Target, a bacterial phasin domain-containing protein: MKDWTSSRERYLREPVSNRLGELAANLARIKSFSRNDLNCDAVASLIEESKFFIEWTAMDAGIDRAAELVEMQVQLARWQLSWKSISADYSQRMKVAEQAKAWSDIVLEMSGLLSEPVPRHSRG

Starting binder, a 116-residue nanobody: QLQLVESGGGLVQAGGSMRLSCAASGTGDIGTMGWHRQAPGKQRELVAKIFKRQPTYDDSVKGRFTISRDNTKNTVYLQMNSLKVEDTAVYYCAADPWADLSKEYWGQGTQVTVSS

Modelled complex:
């Protein structure tokens, strides 16, 4: 059983924009890996990690973004509970990939990382 | 238990525009909605779909077609501009529920005919 304590501490030290960027990257990896059923364990791990990223960030994201992140978290949980049957079915894996890509794009927009950078806080 | 009703098809001249609508009725946890088309003698192919506010388009329609969705009415729209004869097909609305990825629902289809 994985201990998330160290991962949580490191994740929370990042600004919300970077945390959302990491979430978007995980969602893009779910899309990419779902094409091949040999990746089913890796995708399950990415689903679980993405649920934790949302749990650790949603309250810092403002009400409108938090509501949307929690909707994603609920769907990630549905995937996790049914992952054995979903991962065995090509059509269902492709729907997971498509939803994950759409969420990756939405989360990346939320993060502001695609916008022209403004001077950002430096902590180091 | 989800029903999809398309409207808006018909005959239009090349270069023209047309808007399709698809209303979903029934219990309402719909994830993805979109449009596929089937020309005579060809396989059904994706035209556009939308999940949340994120659209996906087939390359042959990018820049000419726009999909949008009104979640309060569970209705999806396809605005088709700069129509070409090769856009002639039966257009089918499709919807996938959030909670059950093994399910998909289809409309009856609406004919779009683009004349030269």
């Amino acid at each position: 059983m994985k201990d998330w304590t160290s991962s949580r501490e490191r994740y929370l030290r990042e600004p919300v924009s970077n945390r959302l960027g990491e979430l978007a990257a995980n969602l893009a990896r779910i899309k990419s890996f779902s094409r091949n059923d040999l990746n089913c364990d890796a995708v399950a791990s990415l689903i679980e990690e993405s649920k934790f990223f949302i749990e650790w960030t949603a309250m810092d994201a403002g009400i409108d973004r938090a509501a949307e992140l929690v909707e994603m978290q609920v769907q990630l949980a549905r995937w996790q509970l049914s992952w054995k049957s979903i991962s065995a079915d090509y059509s269902q894996r492709m729907k997971v990939a498509e939803q994950a890509k759409a969420w990756s794009d939405i989360v990346l927009e939320m993060s502001g990382l695609l916008s022209e950078p403004v001077p950002r806080h430096s902590r180091g | 238990q989800l029903q999809l009703v398309e409207s808006g098809g018909g005959l239009v001249q090349a270069g023209g525009s047309m808007r399709l609508s698809c209303a979903a009725s029934g219990t309402g946890d719909i994830g993805t909605m979109g449009w596929h088309r089937q020309a005579p003698g060809k396989q059904r192919e994706l035209v556009a779909k939308i999940f949340k506010r994120q659209p996906t388009y087939d390359d042959s329609v990018k820049g000419r077609f726009t999909i949008s969705r009104d979640n309060t009415k569970n209705t999806v729209y396809l605005q088709m501009n700069s129509l070409k004869v090769e856009d002639t097909a039966v257009y089918y609305c499709a919807a996938d529920p959030w909670a059950d990825l093994s399910k998909e629902y289809w409309g009856q289809g609406t004919q779009v005919t683009v004349s030269s």

The site is a helical surface spanning target residues E68 to E109. The binder's CDR2 lies against target A102, W103 and I106 and forms salt bridges with E68, E71 and E98, while CDR3 reaches target Q75, R78, I86, Q92 and K95. Numbering is sequential along each chain and follows no antibody scheme.

All structures and outcomes here are computed predictions, and real binding may differ. Each trial mutates the template, meaning the best design so far.

## Trial 1: G28L

The G28L variant is predicted to associate far less readily than the template. Binder G28, in CDR1, has no stable contact with the target, yet with leucine there the complex cannot be placed reliably. The loop may need the flexibility or small size of glycine.

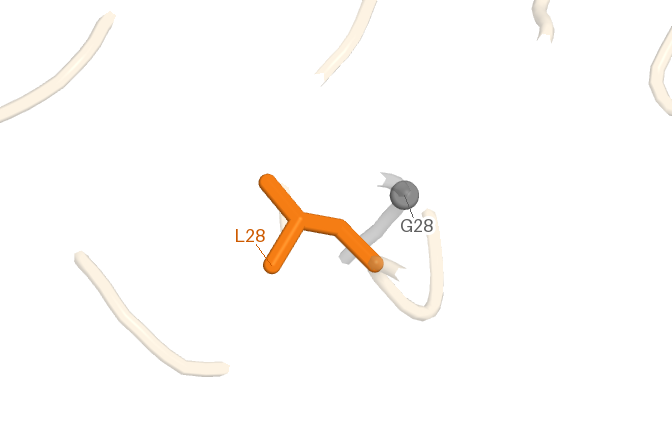
G28L, with no target residue near enough to draw; close-ups show the old side chain in gray, the new in orange and target residues in blue. In every panel, a dashed line is a polar contact in that particular model; a bond that most other predictions lack is treated as absent in the text.

## Trial 2: A99Y

A99Y is modelled as affinity-enhancing and joins the template. Alanine at this CDR3 position touches only target R78, whereas tyrosine also lies against V74 and Q75. The ring probably helps by covering helix surface that a methyl group cannot reach.

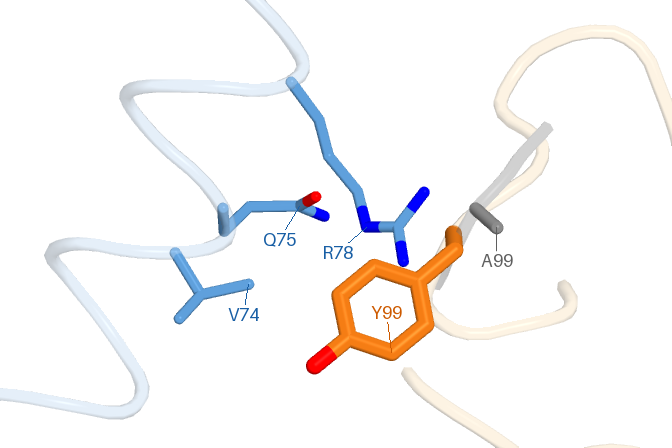
A99Y with target V74, Q75 and R78.

## Trial 3: E104T

With E104T, predicted binding goes up, and the mutation is carried forward. The CDR3 glutamate only grazes target K95, while threonine hydrogen-bonds to it. A short, well-placed polar group seems to be worth more here than a loosely engaged opposite charge. Binder D96 also gains packing against that lysine.

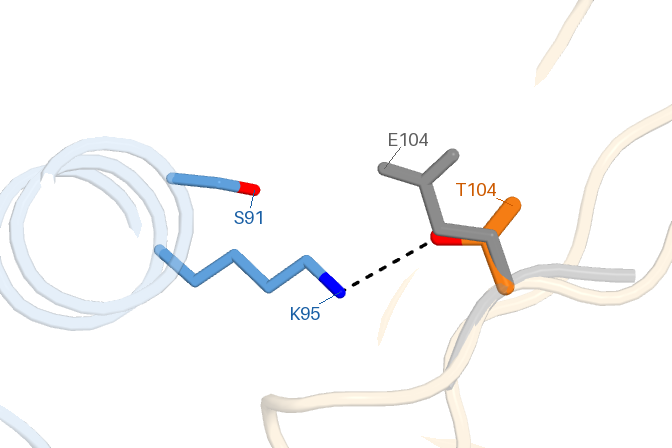
E104T with target S91 and K95.

## Trial 4: K103F

The prediction places K103F far below the template. Binder K103, in CDR3, makes a backbone hydrogen bond with target K95, and the variant has no dependable binding pose. Such a bond need not depend on the side chain, so the aromatic ring may act indirectly by disturbing the loop.

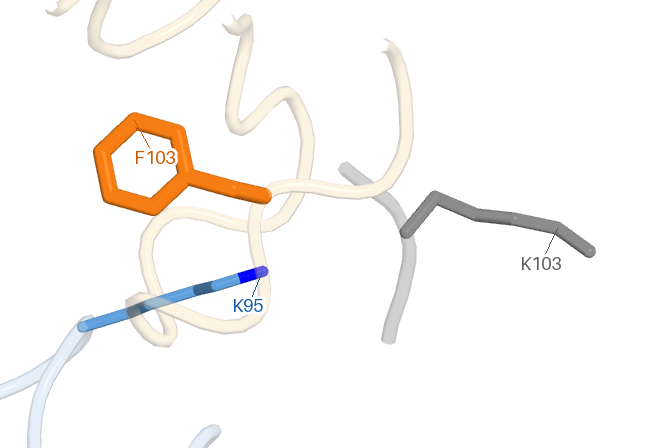
K103F laid onto the template's pose, with target K95.

## Trial 5: K49V

The K49V variant is expected to associate about as readily as the template, which stays unchanged. In CDR2, lysine packs against target E98 and forms a salt bridge with it, while valine hardly reaches it. Either the bridge contributes little, or a new contact between binder Q54 and target D105 offsets its loss.

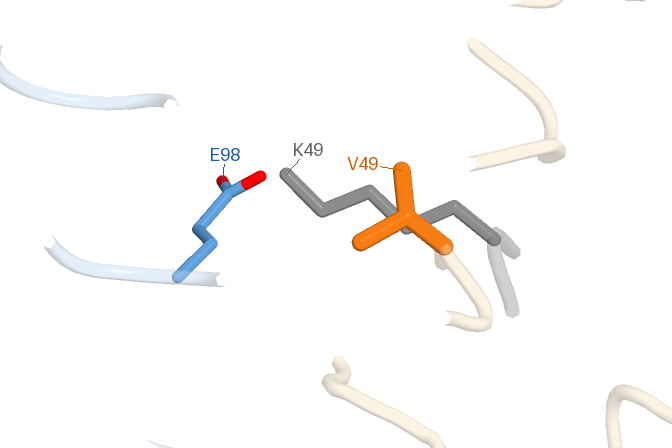
K49V with target E98.

## Trial 6: F51L

F51L is modelled as strongly affinity-lowering. The CDR2 phenylalanine rests on target Q99, A102 and W103. Leucine keeps the last two but loses Q99, and binder W98 also parts from target E71. A branched leucine may fit this patch less well than a flat ring.

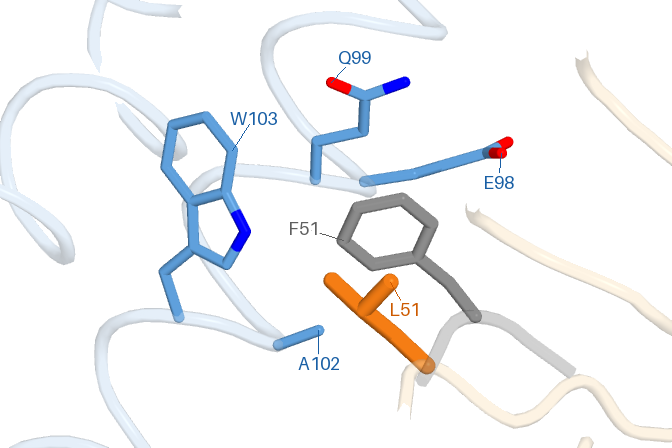
F51L with target E98, Q99, A102 and W103.

## Trial 7: L101W

With L101W, predicted binding falls sharply. Binder L101, in CDR3, nestles among target I86, Q92 and K95 and makes a backbone hydrogen bond with K95. Tryptophan yields no trustworthy pose, probably because its indole is too large for a space that leucine already fills.

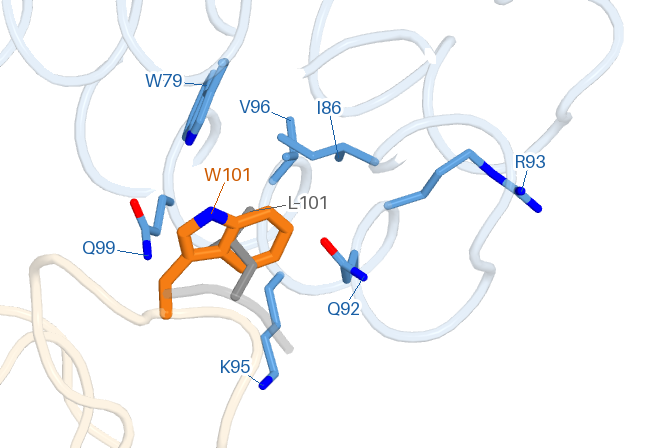
L101W laid onto the template's pose, with target residues including W79, I86, Q92, K95 and V96.

## Trial 8: R53K

The prediction ranks R53K below the template. The CDR2 arginine forms a salt bridge with target E68 and leans on I106, but lysine holds no lasting contact, and binder Q54 loses target I106 too. Since the charge is unchanged, arginine's reach and broad guanidinium group are the likely advantage.

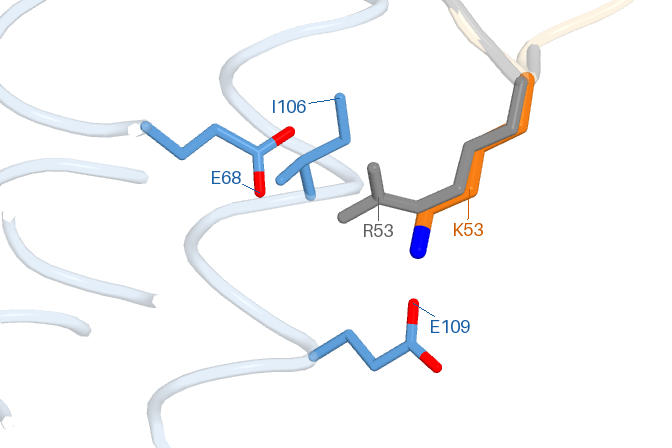
R53K with target E68, I106 and E109.

## Trial 9: T104V

The T104V variant is predicted to associate much less readily than the template. Valine is close to threonine in shape but lacks the hydroxyl, and the hydrogen bond to target K95 disappears. That bond is the likeliest explanation, although binder D29 also comes near the like-charged target E71, and binder K49 loses its packing against target E98.

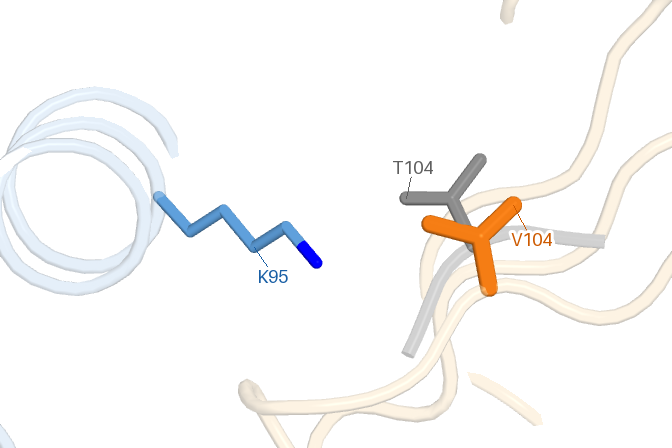
T104V with target K95.

## Trial 10: F51V

F51V is modelled as roughly affinity-preserving, and the template keeps phenylalanine. Valine holds target Q99 and A102 but gives up W103, while binder W98 and Y99 lose their packing against target E71 and R78, respectively. Size alone cannot explain why valine is tolerated when leucine is not. Both tolerated residues touch target Q99, which may be the contact that matters.

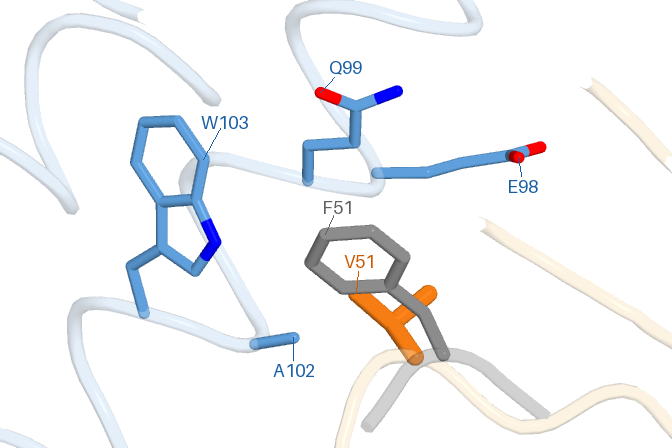
F51V with target E98, Q99, A102 and W103.

## Trial 11: W98Q

With W98Q, predicted binding is about flat, and the mutation is not kept. The CDR3 tryptophan lies against target E71 and makes a backbone hydrogen bond with Q75, whereas glutamine merely brushes Q75.

Elsewhere, binder F51 gains target I106 and binder Q54 trades target A102 for D105, while binder R53 and D96 lose some packing. The large ring appears dispensable, though these shifts may mask its contribution.

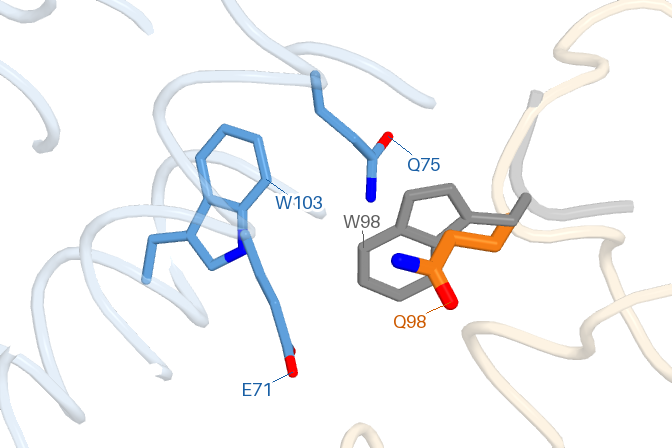
W98Q with target E71, Q75 and W103.

## Trial 12: Y99E

The computed ranking puts Y99E far below the template. Tyrosine packs against target R78, but glutamate does not pair with that arginine. The binder instead adopts a different pose, in which its E99 touches target F33 and hydrogen-bonds to target N39. The original patch seems to need a packing surface more than a complementary charge.

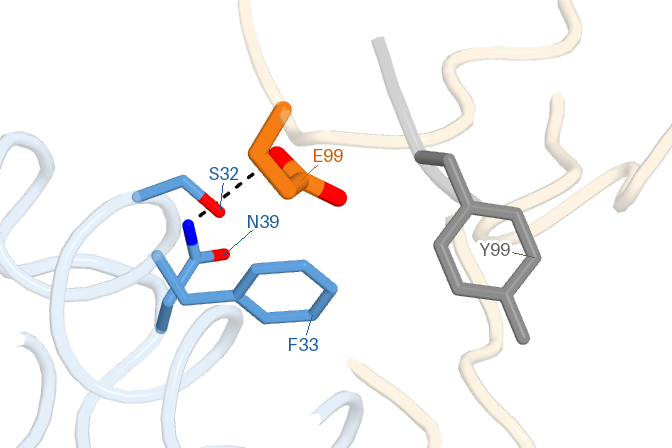
Y99E with target S32, F33 and N39, the template laid onto the variant's pose.

## Trial 13: K103E

The K103E variant is expected to associate far less readily than the template. The backbone hydrogen bond with target K95 is lost, and glutamate scarcely meets that lysine despite its opposite charge. Binder W98 shifts from target E71 to R78, and binder K49 and Y99 lose packing.

Similar packing losses are tolerated in other trials, which points to the hydrogen bond. Taken with K103F, this suggests that the binder's lysine helps hold CDR3 in position.

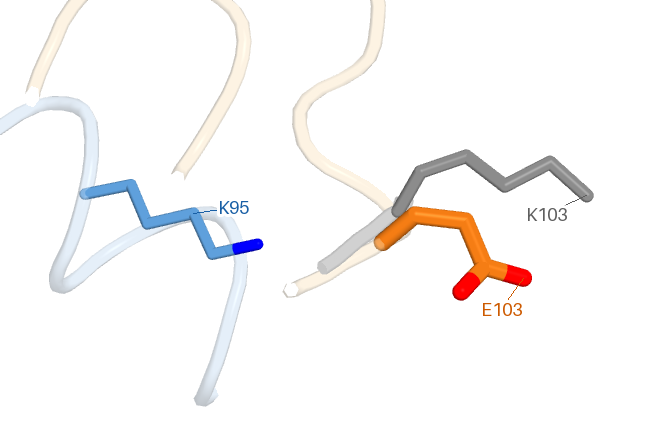
K103E with target K95.

## Trial 14: W98L

W98L is modelled as affinity-enhancing and enters the template. Leucine gives up the packing against target E71 but, unlike glutamine, preserves the backbone hydrogen bond with Q75. Binder T32 also gains packing against target E98. A smaller hydrophobic side chain may let the loops settle better while keeping that bond.

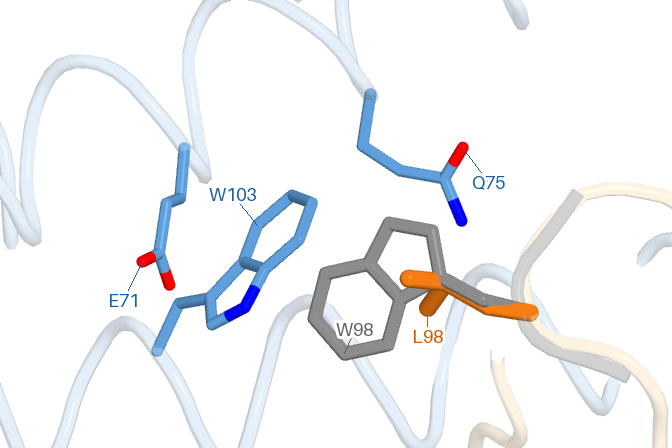
W98L with target E71, Q75 and W103.

## Trial 15: T32R

With T32R, predicted binding drops steeply. Binder T32, in CDR1, both hydrogen-bonds to target E98 and packs against it. Arginine could in principle form a salt bridge there, but no reliable complex emerges. There is probably too little room for so long a side chain.

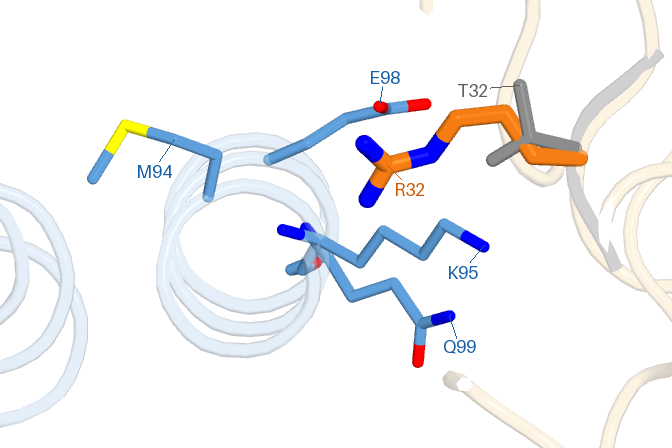
T32R laid onto the template's pose, with target M94, K95, E98 and Q99.

## Trial 16: Y99H

The prediction places Y99H below the template, in which tyrosine covers target V74, Q75 and R78. Histidine hydrogen-bonds to Q75 and R78 but packs only against R78, and binder D96 loses its packing against target K95. The added polar bonds apparently do not repay the lost coverage.

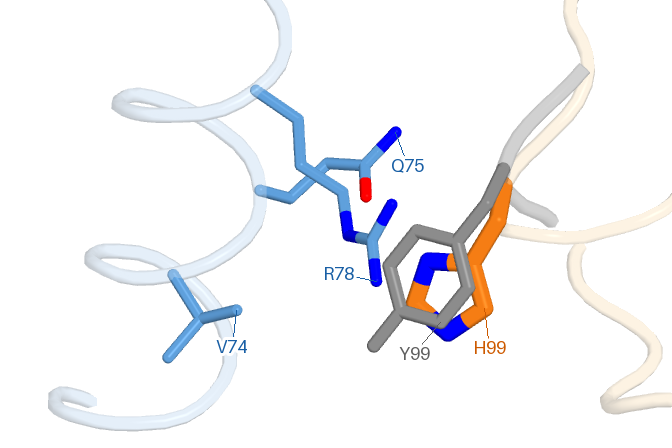
Y99H with target V74, Q75 and R78.

## The resulting design

The best design carries W98L/A99Y/E104T. It is predicted to bind far better than the starting nanobody, and its interface is modelled with confidence.

Its sequence: QLQLVESGGGLVQAGGSMRLSCAASGTGDIGTMGWHRQAPGKQRELVAKIFKRQPTYDDSVKGRFTISRDNTKNTVYLQMNSLKVEDTAVYYCAADPLYDLSKTYWGQGTQVTVSS

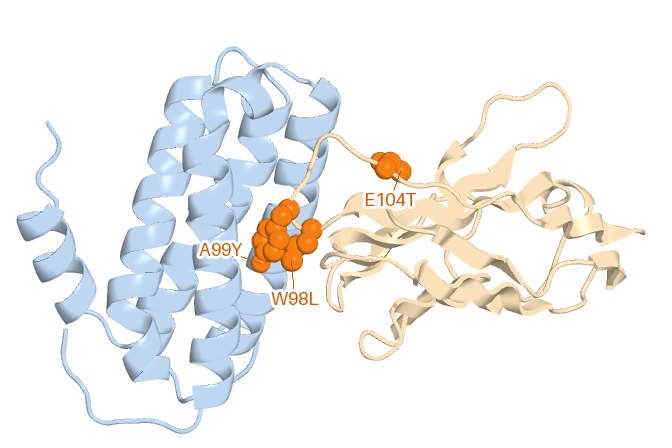
The whole complex, with the target in pale blue, the binder in pale orange and the W98L/A99Y/E104T side chains as orange spheres.

## What this target wants

The predictions favor a CDR3 gathered around target K95, with a salt bridge from binder D96, backbone hydrogen bonds from L101 and K103, and a hydrogen bond from T104. Among the binder residues tried, they prefer a medium-sized leucine at 101, lysine at 103 and a small hydroxyl-bearing side chain at 104. Against target V74, Q75 and R78, they favor a broad tyrosine ring at binder position 99, beside a leucine at 98 that keeps the backbone bond.

In CDR2, the predictions favor arginine at 53, facing target E68 and I106, and phenylalanine or valine at 51, against target Q99 and A102. Binder K49 tolerates valine. Binder K52, Q54 and D96 all contact the target, but their importance is untested.

The binder mutations to avoid are added bulk at 28, 32 and 101, and the seemingly conservative F51L, R53K and T104V. Charge matching alone is also a poor guide: Y99E, K103E and T32R each offer an opposite charge to a neighboring target residue, and each is predicted to weaken binding greatly.